# Point mutants of a helical minibinder against a DUF3347 domain-containing protein

The target, a DUF3347 domain-containing protein from Bacteroidota: MKKLFLSLLFSAASITAFAQKSDAQIEKLYQNYIAIKNALTQDDVAKTSAAAKVFLQSASAVDFKILSEDNVNKLRKDAGAITEAKNIATQRNYFFNLSDNMAAIANHFKVSSTPVYVQYCPMAKGQWLSNEKEIKNPYYGNSMLTCGSVKAEIKK

The starting design, a 90-residue minibinder: NDDEDFEQPLQYMKELEEARNKEEEIEILQRMYKFYSRSLVRIIREMKEAREEGASEEIQQELRSDHEDDVLTLYFISKRIAELRRELAQ

Modelled complex:
Amino acid sequence: MKKLFLSLLFSAASITAFAQKSDAQIEKLYQNYIAIKNALTQDDVAKTSAAAKVFLQSASAVDFKILSEDNVNKLRKDAGAITEAKNIATQRNYFFNLSDNMAAIANHFKVSSTPVYVQYCPMAKGQWLSNEKEIKNPYYGNSMLTCGSVKAEIKK
Amino acid sequence: NDDEDFEQPLQYMKELEEARNKEEEIEILQRMYKFYSRSLVRIIREMKEAREEGASEEIQQELRSDHEDDVLTLYFISKRIAELRRELAQ
């Protein structure tokens, strides 16, 4: 009885510790994606490049038991291109696919402790993620900052 | 030119980024409005033709989605032009 109870506590603690680590890796990846999105809403090439570099590092650090090598490579390809791009238009061009992949991740994993909104601009034909319902468009930035709507809410 | 129309959405994003003032932004948005208005007319015709030809439901749904996107795009362009004009009047 006492030995079985102690074994259950040890096993439960180990499972909880692994789940917290995997959640922390995915949450960090998502937060770094949001930093890219926010820099794009500000029309800021340098901030976007810096945020994409941090995202690239966090994507490379995700445990393969959480995200396959193929999924990680897709994220790294787009984030690398955003990092190296010399203008905002090129950065936005690679952000479309990055956002689609992050939306897939957010539908499969818990990426945030608060609701995640999938937002969409029909003029760009592009989506992105936000923790806020307020529309701040990363594809058009200041020129069309409020272009879009909440398409879905992701609750995990 | 048809080729220029094919690449126009990406070009408009660049032009809006480079706009120097609200008046220039309005001029770009007015050209965008004209472009998407022509796109809407074209999509309505394609929807009619797809129905008459018995195109698959997948094709017809894609056209309906494109139609909805053009309608909403024209709304957002109009809203932005009105906003800019109000700001210039202040």

The site consisted mostly of target loops, flanked by strand and helix residues. Binder helix 3 lay along the loops, with D66 and D69 facing target K125, with L72, T73, F76 and I77 around target P122 and M123, and with R80 reaching target S143 and M144. Helix 2 brought M32 and Y36 against target M123. Helix 1 used M13, L16 and E17 to cover a surface running from target Y139, Y140 and S143 to the helical residues I88 and R92.

All structures and binding outcomes here were computed, and none was measured. Each mutant was made from, and compared with, the best design up to that point, called the template.

1. The L16I mutant showed essentially unchanged predicted binding. On binder helix 1, L16 had rested against target Y140 and S143 and hydrogen-bonded to S143 through its backbone. Isoleucine kept only the Y140 contact. Elsewhere, binder M13 picked up target F96, while binder Y36, D66 and L72 lost touch with target M123, K125 and P122, respectively. The contacts did not explain why these losses cost so little. The template kept its leucine.

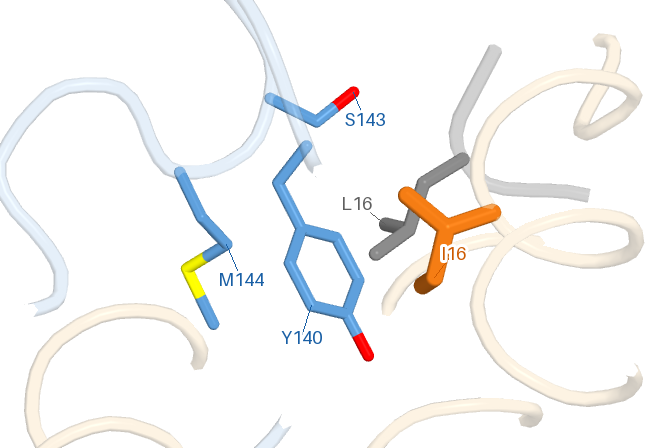
The L16I mutation beside target Y140, S143 and M144, with the old side chain in gray, the new one in orange and target residues in blue. Throughout, dashed lines are the polar contacts of just the one model drawn; only those that persist from model to model count as bonds in the text.

2. For R80L, the predicted outcome was a loss of affinity. The arginine on helix 3 had donated a hydrogen bond to the backbone of target S143 and lain against M144. With leucine, the binder could not be placed reliably on the target. Leucine could in principle pack against a methionine, but it is shorter and has no side-chain donor, so the missing hydrogen bond was a plausible cause.

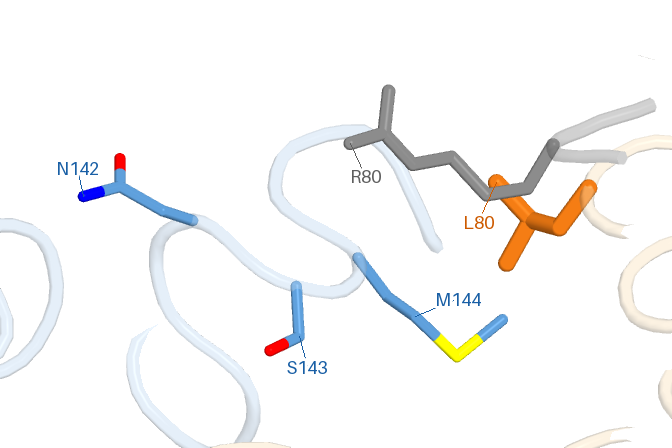
The R80L mutation with target N142, S143 and M144.

3. Modelling D69S gave impaired binding to the target. From helix 3, D69 had formed a salt bridge with target K125, hydrogen-bonded to Y120, and fitted against Y120 and P122. The mutant yielded no trustworthy complex to inspect. Serine can still hydrogen-bond, but it probably lacked the reach and charge to engage the tyrosine and lysine together.

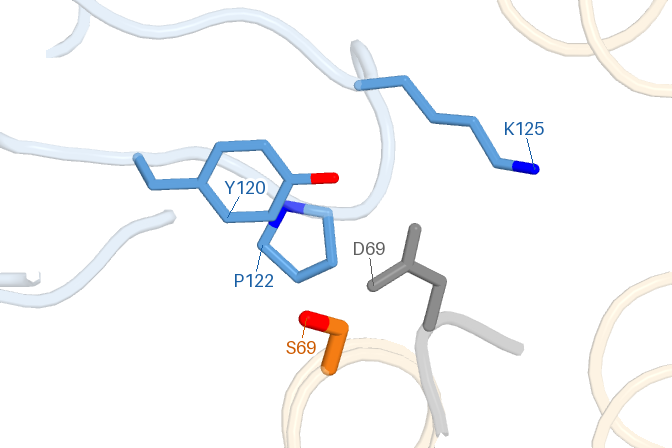
The D69S mutation with target Y120, P122 and K125.

4. Relative to the template, D69A reduced predicted binding, and the binder's position became uncertain. A methyl group offers nothing polar to target Y120 or K125. Since alanine is very comfortable in a helix, the loss more likely came from the missing carboxylate than from damage to helix 3.

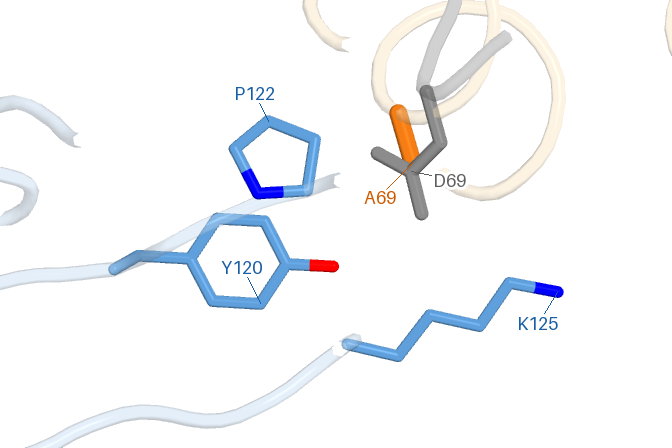
The D69A mutation with target Y120, P122 and K125.

5. In the D69I mutant, predicted recognition of the target was poorer. No well-defined binding mode emerged. Isoleucine supplied hydrophobic bulk that might have suited target P122 or the ring of Y120, but this apparently could not replace the aspartate's hydrogen bond and salt bridge.

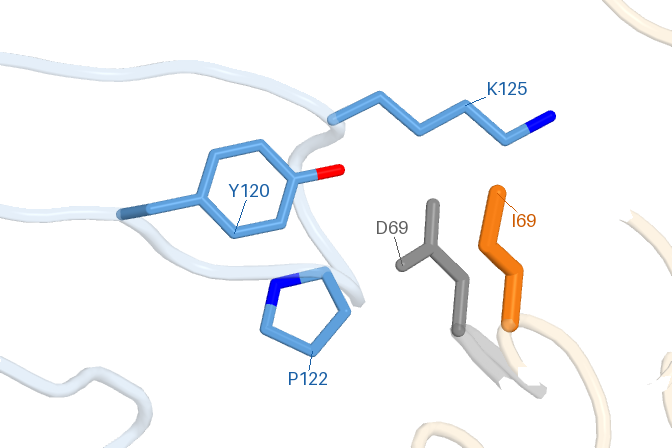
The D69I mutation with target Y120, P122 and K125.

6. The F76Q mutant showed poorer computed binding. The phenylalanine on helix 3 had covered target P122, C147 and G148, and with glutamine the docking was unreliable. Proline, cysteine and glycine make a low-relief, largely nonpolar surface that suits a flat ring. A flexible polar amide was presumably a poor cover for it.

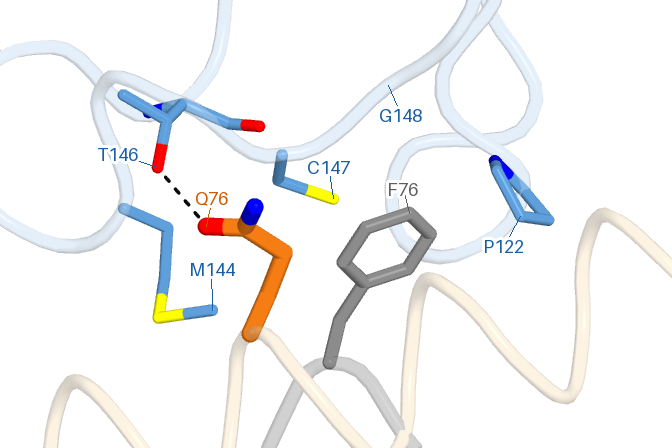
The F76Q mutation with target P122, M144, T146, C147 and G148.

7. For D69K, the prediction was lower affinity. The mutation reversed the charge that had paired with target K125, and no dependable arrangement of the two chains was found. Repulsion between the lysines may have contributed, although the neutral replacements suggested that losing the aspartate was enough.

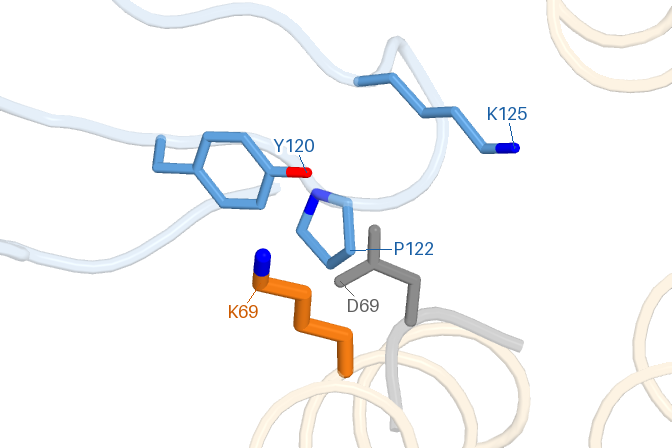
The D69K mutation with target Y120, P122 and K125.

8. The calculation for R80E returned weaker binding, with a complex too uncertain for its contacts to be read. Glutamate, like leucine, cannot donate the hydrogen bond that arginine had made to the backbone of target S143. Its negative charge would also be a poor match for a carbonyl oxygen.

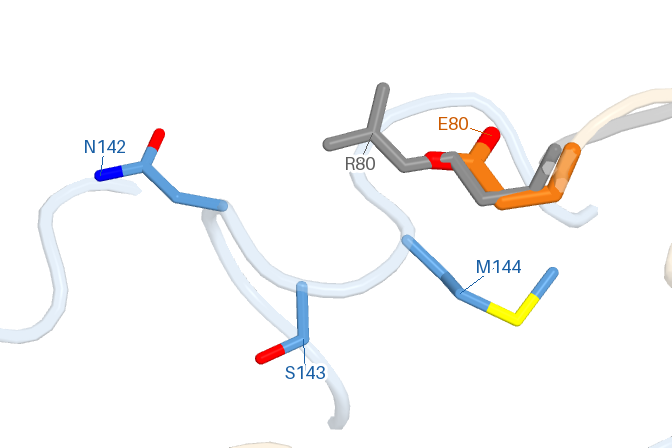
The R80E mutation with target N142, S143 and M144.

9. The effect of D69W was to reduce predicted binding, and the binder again had no convincing placement. Tryptophan gave up the salt bridge to target K125 and may also have crowded Y120 and P122. Small, polar, hydrophobic, basic and aromatic replacements had now all fared worse, which pointed to a need for the carboxylate itself.

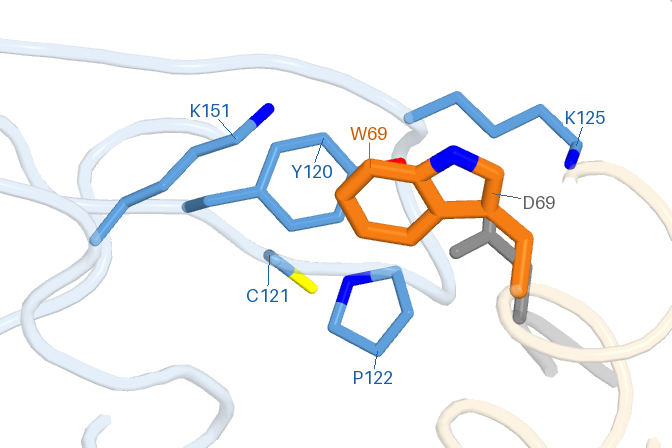
The D69W mutant laid onto the template's pose, with target Y120, C121, P122, K125 and K151.

10. In the E25Q mutant, modelled recognition of the target was better. E25, on binder helix 2, had only grazed target S143, and the glutamine made no persistent contact with the target. Direct contacts therefore did not explain the gain. Removing a negative charge at the rim of the interface may have helped, but that was conjecture. E25Q became the template.

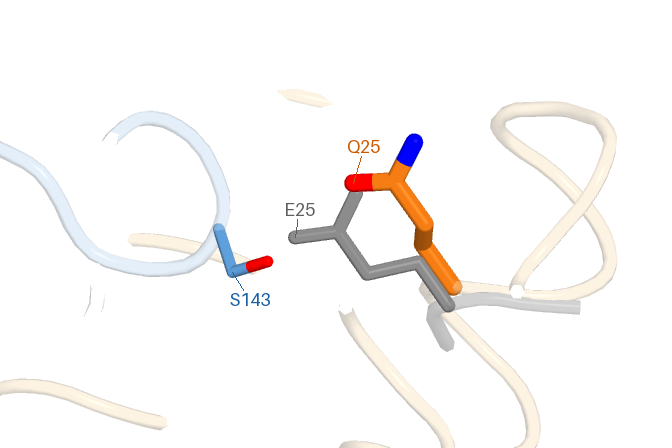
The E25Q mutation with target S143.

11. The L16R mutant showed poorer predicted binding. In this template, binder L16 leaned on target S143, and arginine did the same, but neighbouring binder E17 lost its contact with target I88. Given that isoleucine had been tolerated, a long charged side chain may have disturbed the seating of helix 1 where a compact hydrophobic one did not. Leucine was retained.

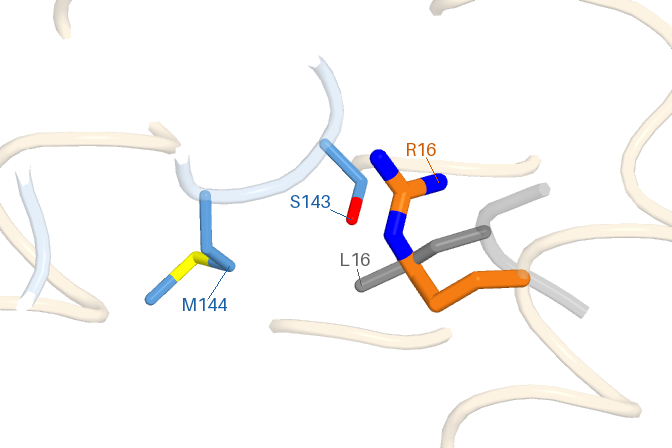
The L16R mutation with target S143 and M144.

12. Modelling R80E, this time on the E25Q template, gave severely impaired binding. Here the arginine had hydrogen-bonded to the backbones of target N142 and S143 while lying against M144. Glutamate still touched M144, but the hydrogen bonds were gone. Together with the earlier mutants at this position, that suggested that packing alone was insufficient and that the loop's carbonyls needed a donor.

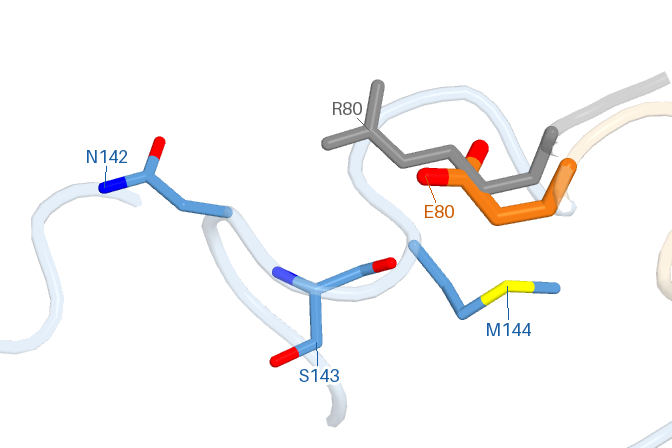
The R80E mutation on the E25Q template, with target N142, S143 and M144.

13. Relative to the template, T73S improved predicted binding. On helix 3, T73 had touched target M123 and hydrogen-bonded to its backbone. Serine kept the packing but showed no hydrogen bond in this model, so the contacts offered no clear reason for the gain. Losing the methyl group may have eased the fit against the loop. The template became E25Q/T73S.

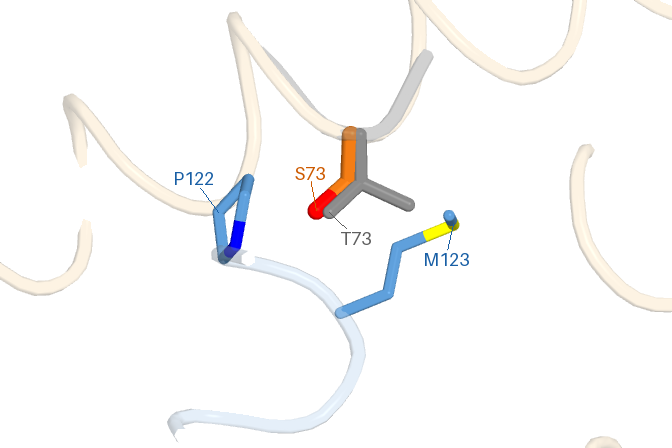
The T73S mutation with target P122 and M123.

14. For P9R, the predicted outcome was a large gain of affinity. The proline on binder helix 1 had scarcely reached target M123 and Y140. Arginine hydrogen-bonded to the backbone of target A124 and lay against A124 and K125. More of helix 1 engaged as well, with binder F6, L10 and K14 meeting target F96, N93 and A89, respectively. Proline interrupts a helix's backbone hydrogen bonding, so its removal may have let helix 1 settle against the target helix. This mutant could not separate that effect from the arginine's own contacts. P9R was carried forward.

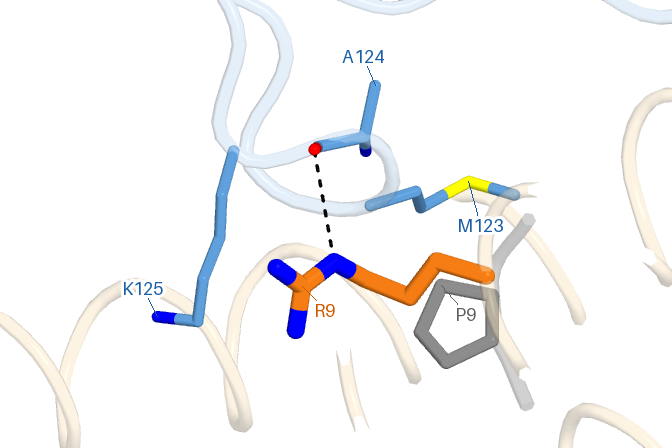
The P9R mutation with target M123, A124 and K125.

15. In the S73E mutant, predicted recognition of the target was far poorer. In the template, which now carried R9, binder S73 hydrogen-bonded to the backbones of target P122 and M123. Glutamate touched both residues but made neither bond. Binder R9 left target A124 for the backbones of P122 and M123, with its charge close to the like charge of target K125, and binder L10 lost contact with target F96. A larger, acidic side chain probably fitted badly against this stretch of backbone and diverted the arginine. The template kept its serine.

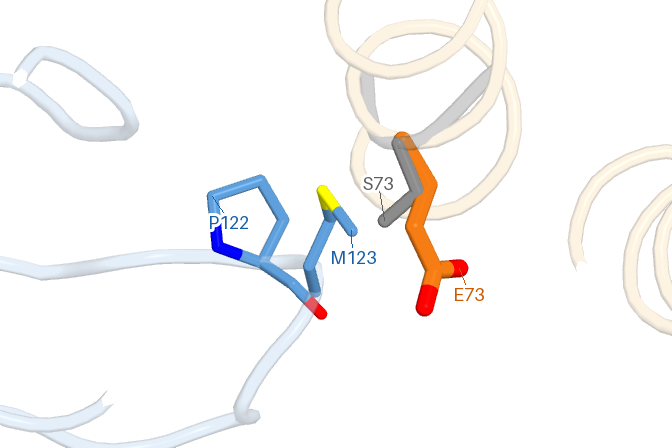
The S73E mutation with target P122 and M123.

The best design of the series was P9R/E25Q/T73S, which had a confidently modelled interface and was predicted to bind far better than the starting design.

Its sequence: NDDEDFEQRLQYMKELEEARNKEEQIEILQRMYKFYSRSLVRIIREMKEAREEGASEEIQQELRSDHEDDVLSLYFISKRIAELRRELAQ

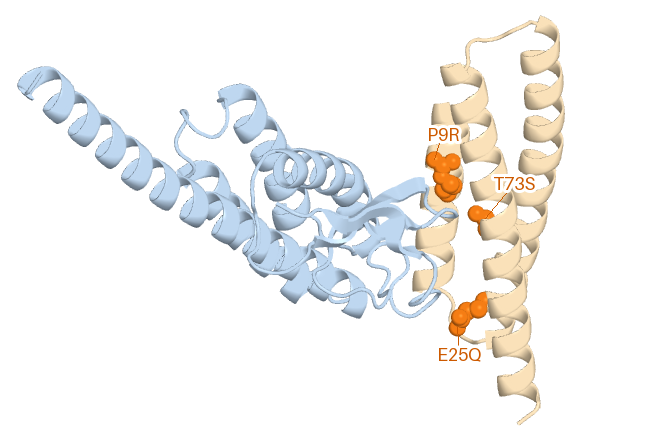
The whole final complex, with the target in pale blue, the binder in pale orange and the side chains of P9R/E25Q/T73S as orange spheres.

The predictions favored a binder that combined hydrogen bonds to the target's loop backbone with cover for the nonpolar surface nearby. On helix 3, that meant aspartate at 69 for target Y120 and K125, a small hydroxyl side chain at 73 against P122 and M123, phenylalanine at 76 over P122, C147 and G148, and arginine at 80 for the backbone around S143. On helix 1, they favored arginine at 9, reaching the backbone of target A124, and an aliphatic residue at 16. Binder F6, L10 and M13 covered target F96 in the final model, though these positions were never varied. At the rim, glutamine was preferred to glutamate at 25, for no evident structural reason. The choices to avoid, as modelled, were replacing D69, putting glutamate at 73, removing the donor at 80, exchanging the ring at 76 for a polar amide, placing arginine at 16 and leaving proline at 9.